Substitutions in an antibody Fv against a Microbacterium helix-turn-helix protein

The surface this Fv covered was mostly one charged, polar helix of a Microbacterium helix-turn-helix protein, together with the loop after it and a few neighbouring patches. All the complexes were predicted, and every effect on binding was computed from them rather than measured.

Target sequence: MSPATDSAAWADFSSALGRRLQEARHDLNLTQEQVASASGISTFTYQKLENGESNPGTPANPRLHTIASLAKVLKIDIGDLVSPPPDEATAPDRRRAEV

Starting Fv: VH: EVQLQQSGAELVKPGASVKLSCTASGFSITKRAIHWVKQRPEQGLEWIGRIETKEGETKYDPKFQGKATITADTSSNTAYLQLSSLTSEDTAVYYCARLAVSRYWGQGTTLTVSS VL: DIVLTQSQKFMSTSVGDRVSVTCKASQNIGSELAWYQQKPGQSPKALIYSASRRASGVPDRFTGSGSGTDFTLTISNVQSEDLAEYFCQQLHGSPRTFGGGTKLEIK

Numbering is sequential along each chain, not by an antibody scheme. Binder residues carry VH or VL, and residues without a prefix belong to the target. Each mutant was built on and compared with the reference, meaning the best design up to that point, initially the starting Fv.

1. When VH R32I, VH E52L and VL L91T were made together, predicted binding went down. In CDR-H1, VH R32 had formed a salt bridge with E23, which isoleucine cannot do. VH E52 had only grazed D27 and L28, while VL L91 had rested against H26. The mutant could not be docked reliably, so the lost charge pair was a plausible cause but an unproven one.

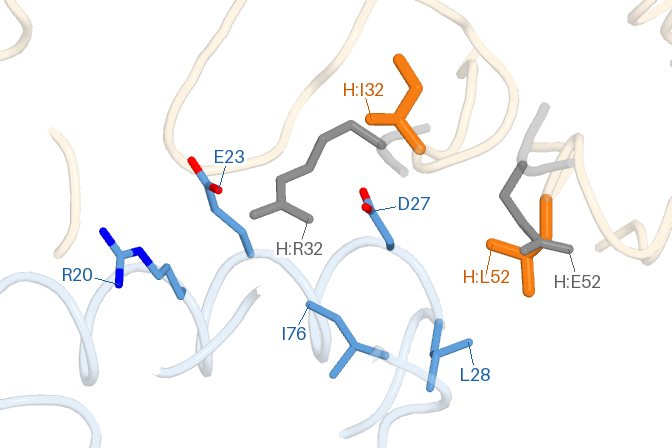
VH R32I and VH E52L near target E23, D27 and L28, with old side chains in gray, new ones in orange and target residues in blue. These views use one predicted model apiece and draw its polar contacts as dashes; the text counts only contacts that most of the models share.

2. Introduced together, VH K59R and VL L91M left the predicted affinity about the same. VH R59 in CDR-H2 lay against N29 as the lysine had, and VL M91 in CDR-L3 took over the packing on H26. Both substitutions preserved the character of the side chain, which probably explained the tolerance. The reference stayed.

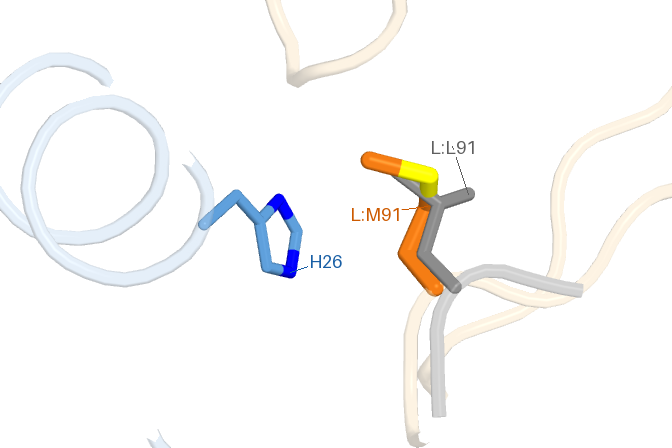
VL L91M beside target H26.

3. With VH T58I, VH S102R and VL S94D applied, modelled binding was reduced. VH T58 had made no stable contact, VH S102 in CDR-H3 had just reached E23, and VL S94 had brushed N29. No trustworthy pose emerged, and such faint original contacts did not explain the loss.

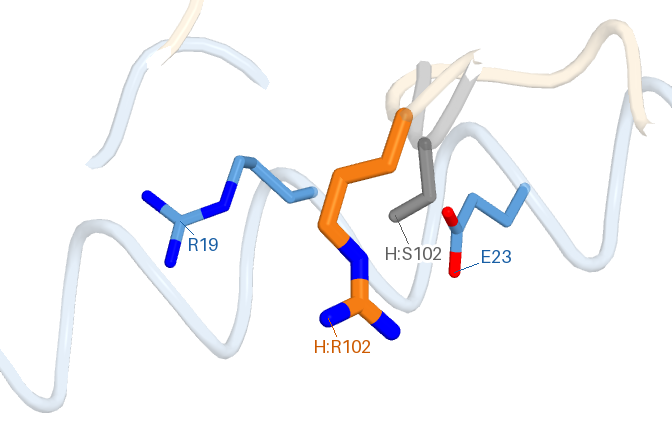
VH S102R overlaid on the reference pose, near target R19 and E23.

4. For VL E32D, VL R53H and VL S94M, predicted binding was roughly equal to that of the reference. The shorter VL D32 in CDR-L1 kept the salt bridge to R25 and the hydrogen bond to H26, but sat near the like-charged E50. VL H53 still hydrogen-bonded to N51, where the arginine had bound the backbone, and VL M94 settled against N29. The extra packing brought no net gain, and nothing was kept.

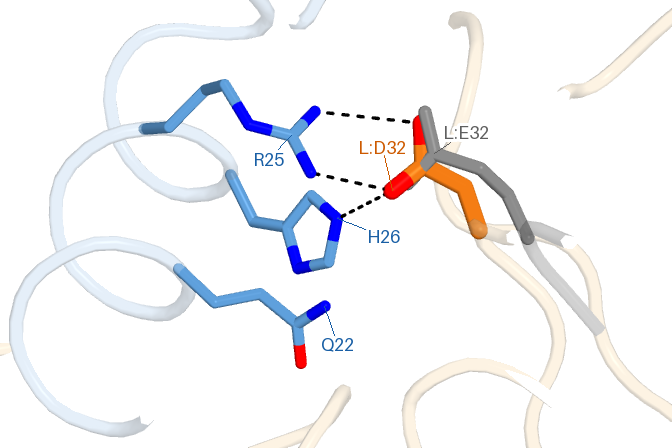
VL E32D with target Q22, R25 and H26.

5. The predicted outcome of VH R50K, VL E32P and VL R96L was a large loss. VH R50 and VL R96 had hydrogen-bonded to the backbone of D27 and H26, respectively, and VL E32 had held R25 and H26. Proline and leucine side chains can supply none of these polar bonds, and lysine has less reach than arginine. Disturbing them all at once may be why no dependable pose was found.

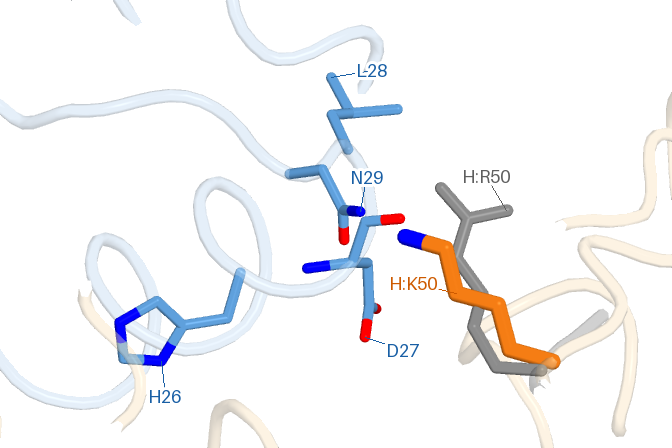
VH R50K placed on the reference pose, by target H26, D27, L28 and N29.

6. I'd call VH A100S with VL S94D a winner for predicted binding. In CDR-H3, VH S100 kept the alanine's packing on E23 and H26 and added a hydrogen bond to H26, a good use of a small hydroxyl in a close fit. VL D94 went from a glancing contact to packing on N29 and bonding to it through its own backbone. Either could have driven the gain, and both entered the new reference.

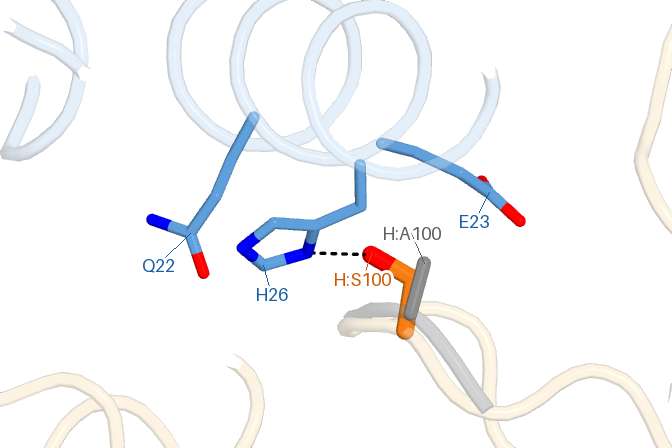
VH A100S among target Q22, E23 and H26.

7. Making VH A33G, VH R98K and VL R53I sent predicted binding sharply down. VH A33 had packed on D27 and bonded to it through its backbone, VH R98 had paired with E23, and VL R53 had bonded to the backbone of N51. Glycine removes a methyl group and loosens a loop, while isoleucine offers no side-chain donor. Without a credible pose, I could not apportion the damage.

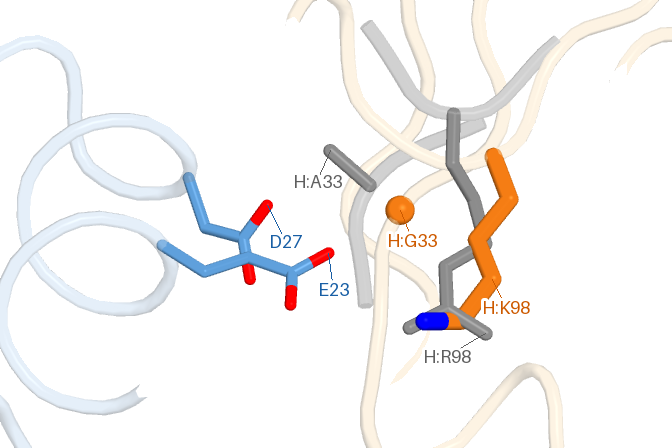
VH R98K and VH A33G superposed on the reference pose, near target E23 and D27.

8. Introduced into the binder, VH R32Y, VH S100R and VH S102D severely compromised the modelled affinity. VH R32 had by now been bridging both E23 and D27, which tyrosine cannot do. Arginine was probably too bulky for the spot VH S100 filled against E23 and H26, and VH D102 would have put an acid where serine had skimmed E23. These remained inferences, since the complex was not confidently placed.

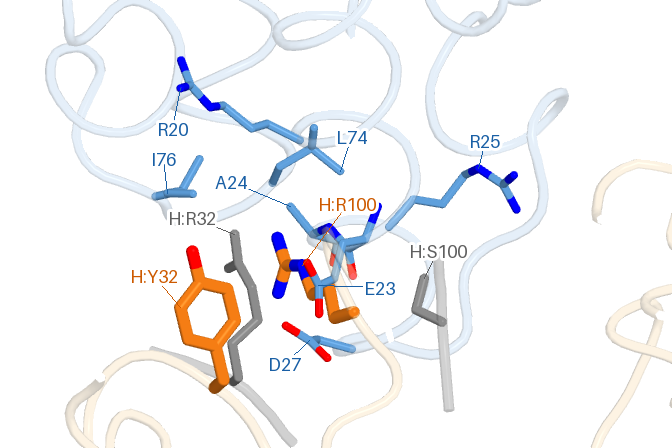
VH S100R and VH R32Y laid onto the reference pose, with target R20, E23, R25 and D27.

9. With VH R98I and VL R96Q applied, binding was predicted to weaken. VH I98 lost the salt bridge to E23 and made no lasting contact. VL Q96 scarcely reached H26, whose backbone the longer arginine had bound, and VL D94 lost its backbone bond to N29. New contacts with E23, from VH V101 and the backbone of VH S102, apparently did not compensate.

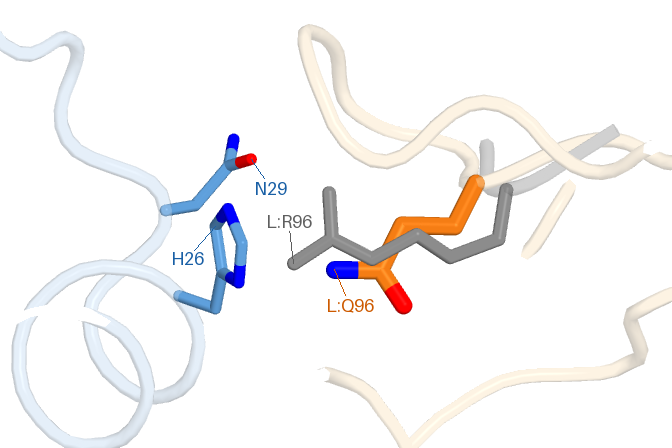
VL R96Q near target H26 and N29.

10. For VH E52R and VH S100N, computed binding was worse than for the reference. VH R52 in CDR-H2 packed on L28, which the glutamate had hardly touched, and VH N100 kept the bond to H26 but no longer packed on E23. Elsewhere, VL R53 gained packing on N51, but VH R32 lost its bridge to D27, and VH K54 and VH E55 lost contacts with K75. The larger side chains may have shifted the heavy-chain loops.

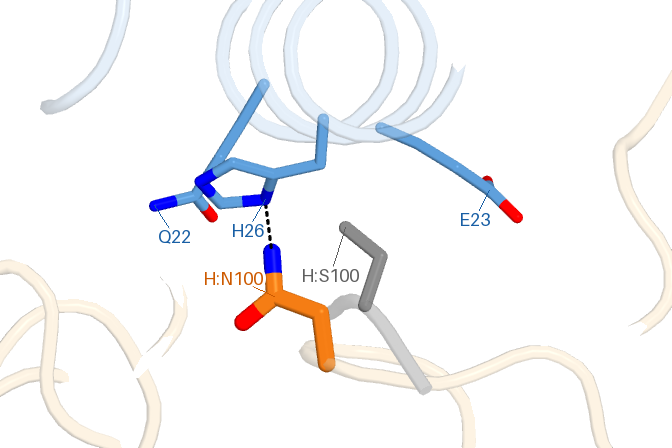
VH S100N with target Q22, E23 and H26.

11. The outcome of VL H92Y was a predicted improvement. The histidine in CDR-L3 had lightly touched N29, and the tyrosine lightly touched both N29 and T31. Nearby, VL D94 gained a hydrogen bond to N29. With so little direct contact, the larger ring may have helped by seating CDR-L3 against the target's loop. As the only substitution it earned the credit, and this mutant became the reference.

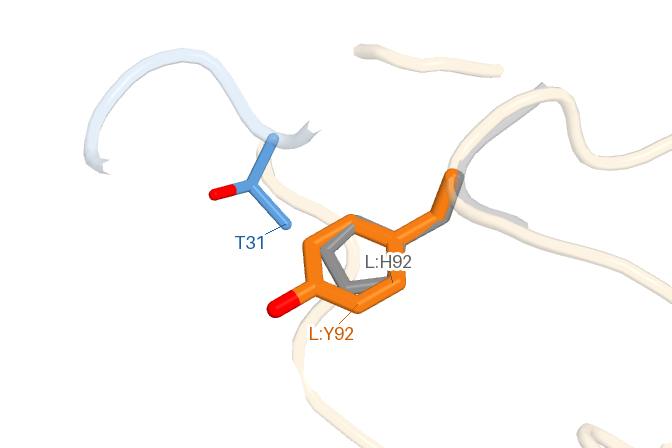
VL H92Y next to target T31.

12. I'd call VH S102R, on its own, neutral for predicted binding. In the current reference, the serine had hydrogen-bonded to E23. Arginine packed on E23 and formed a salt bridge with it, but also came close to R20. Attraction and repulsion may have roughly cancelled, and the reference was unchanged.

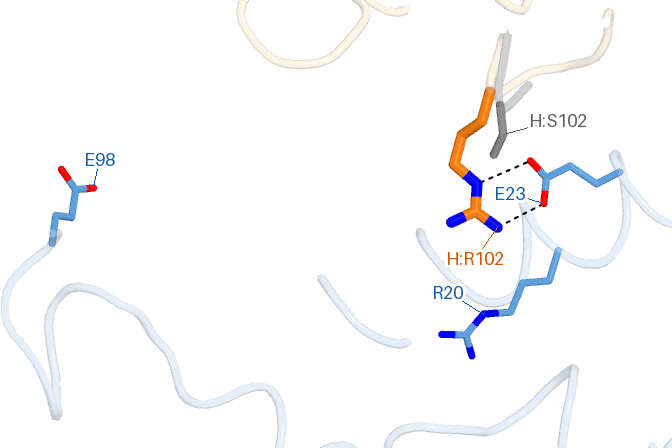
VH S102R with target R20, E23 and E98.

13. When VH E52Q and VL E32D were made, modelled binding more or less stayed put. VH Q52 only skimmed D27 and L28, whereas the glutamate had by then been packing on L28. VL D32 again held R25 and H26, suggesting that either acid could serve there. VL R96 gained a bond to N29 while VL L91 lost a backbone bond to H26. Neither substitution was retained.

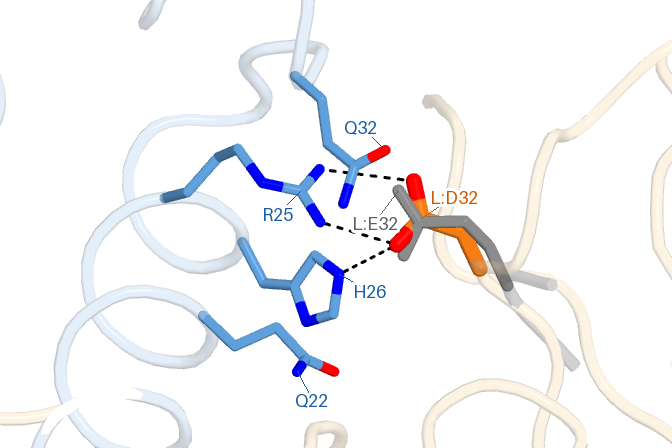
VL E32D facing target Q22, R25, H26 and Q32.

14. Introduced alone, VH S102E left the computed affinity essentially conserved. The glutamate gave up the serine's hydrogen bond and packed on E23 despite their like charges. Since arginine had also been neutral, this position seemed fairly indifferent to charge, perhaps because a long side chain could turn its tip towards solvent. The serine stayed in the reference.

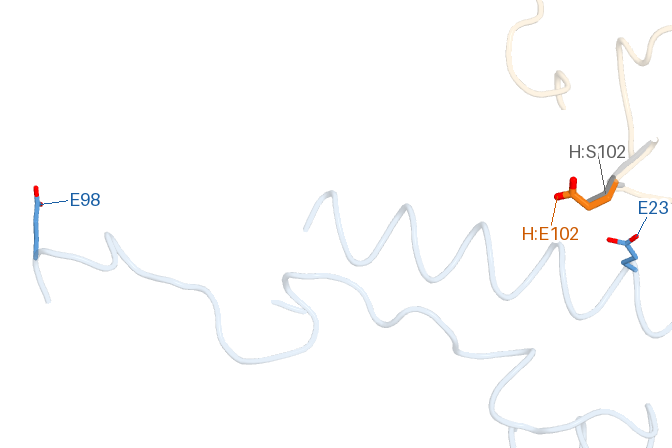
VH S102E near target E23 and E98.

15. With VH T30S, VH S102R and VL E32D applied, predicted binding was reduced. Neither threonine nor serine at VH 30 made steady contact. VH R102 exchanged the serine's hydrogen bond for a salt bridge to E23, and VL D32 kept R25 and H26. As in mutant 13, VL R96 gained a bond to N29 and VL L91 lost one to H26. Much the same had happened in neutral mutants, so the contacts left this drop unexplained.

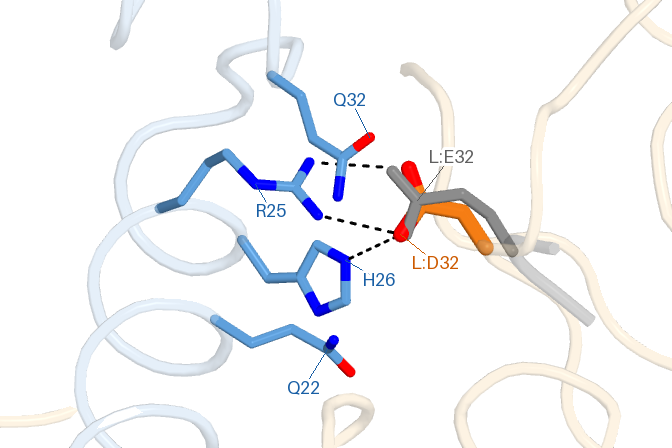
VL E32D alongside target Q22, R25, H26 and Q32.

16. For VH E52N, VH S102R and VH R103F, predicted binding was better than for the reference. VH N52 traded packing on L28 for a hydrogen bond to the backbone of D27, a job suited to a short amide. VH R102 engaged E23 by a salt bridge and a backbone hydrogen bond, despite lying near R19 and R20. VH 103 had no steady contact before or after. VH R32 gained packing on D27 and VH E55 on L28, while the VH R98 bridge to E23, VL Y49 packing on R19 and the VL R53 bond to N51 disappeared. VH S102R had been neutral alone, so the gain presumably needed at least one of the others. All three were carried forward.

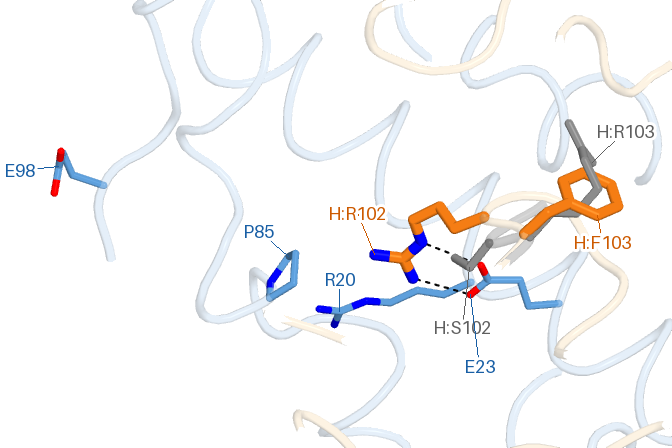
VH S102R and VH R103F with target R20, E23, P85 and E98.

17. The modelled outcome of VH R32K, VH R50T and VL R53S was a loss. VH K32 held E23 but not D27, whereas the arginine's broad guanidinium group had spanned both. VH T50 and VL S53 gave up marginal contacts, the former with D27 and N29 and the latter with N51. VH R98 recovered its bridge to E23, but VH V101 lost its packing there and VH R102 its backbone bond. I suspected the weaker hold on D27, although it was not tested separately.

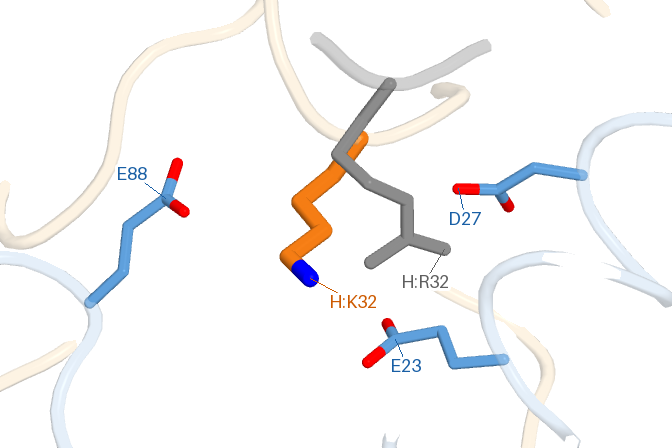
VH R32K with target E23, D27 and E88.

18. I'd call VH V101K a heavy loser for predicted binding. The valine in CDR-H3 had nestled against R19, Q22 and E23, and with lysine no reliable pose was obtained. This single substitution was enough to do the damage. A long, charged side chain probably fitted poorly where a compact nonpolar one had sat, particularly beside the positive R19.

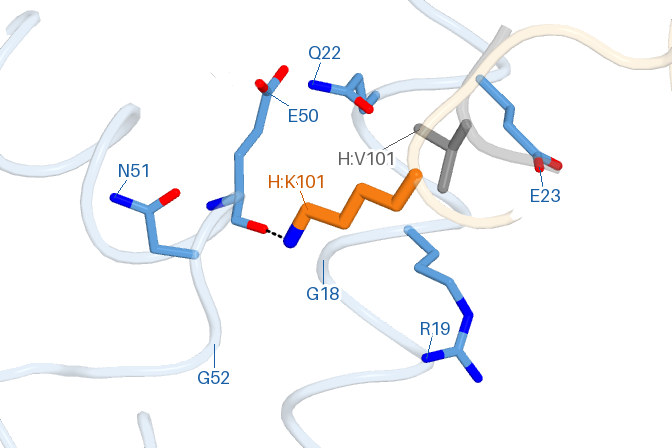
VH V101K with target R19, Q22, E23, E50 and N51.

The best design overall was mutant 16, which carried VH E52N, VH A100S, VH S102R, VH R103F, VL H92Y and VL S94D. It was predicted to bind far better than the starting Fv, with a confidently modelled interface.

Final Fv: VH: EVQLQQSGAELVKPGASVKLSCTASGFSITKRAIHWVKQRPEQGLEWIGRINTKEGETKYDPKFQGKATITADTSSNTAYLQLSSLTSEDTAVYYCARLSVRFYWGQGTTLTVSS VL: DIVLTQSQKFMSTSVGDRVSVTCKASQNIGSELAWYQQKPGQSPKALIYSASRRASGVPDRFTGSGSGTDFTLTISNVQSEDLAEYFCQQLYGDPRTFGGGTKLEIK

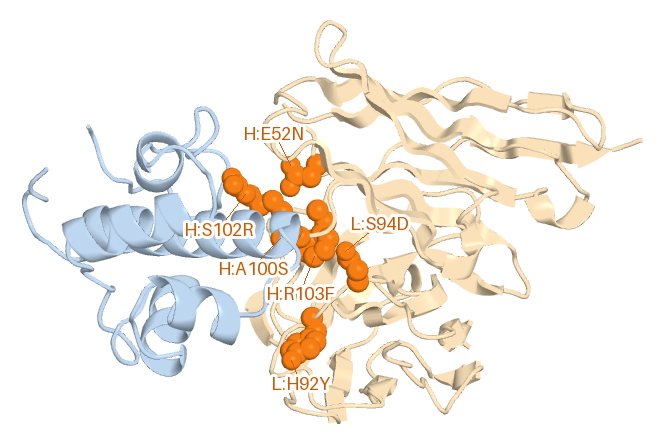
The whole final complex, with the target in pale blue, the binder in pale orange and side chains that differ from the start as orange spheres.

For this target, the predictions favored a binder that matched the charges along the helix and fitted closely against it. The acidic pair E23 and D27 was best met by arginine at VH 32, supported by the backbone of VH A33 and a short amide at VH 52. R25 and H26 suited an acid at VL 32, either glutamate or aspartate. H26 also took a small hydroxyl at VH 100, nonpolar packing from VL 91 and a backbone-directed bond from VL R96. The patch of R19, Q22 and E23 favored compact, nonpolar valine at VH 101.

At the edges, the models favored tyrosine at VL 92 by T31 and aspartate at VL 94 on N29, with VH K31 and VH E55 pairing with D80 and K75. VH 102 tolerated either charge, so a salt bridge there was not in itself a gain. The clearest thing to avoid was lysine at VH 101. Larger side chains at VH 100 and replacements of VH R32 or VL R96 also appeared only in losing mutants, though always alongside other substitutions, which made those warnings less certain.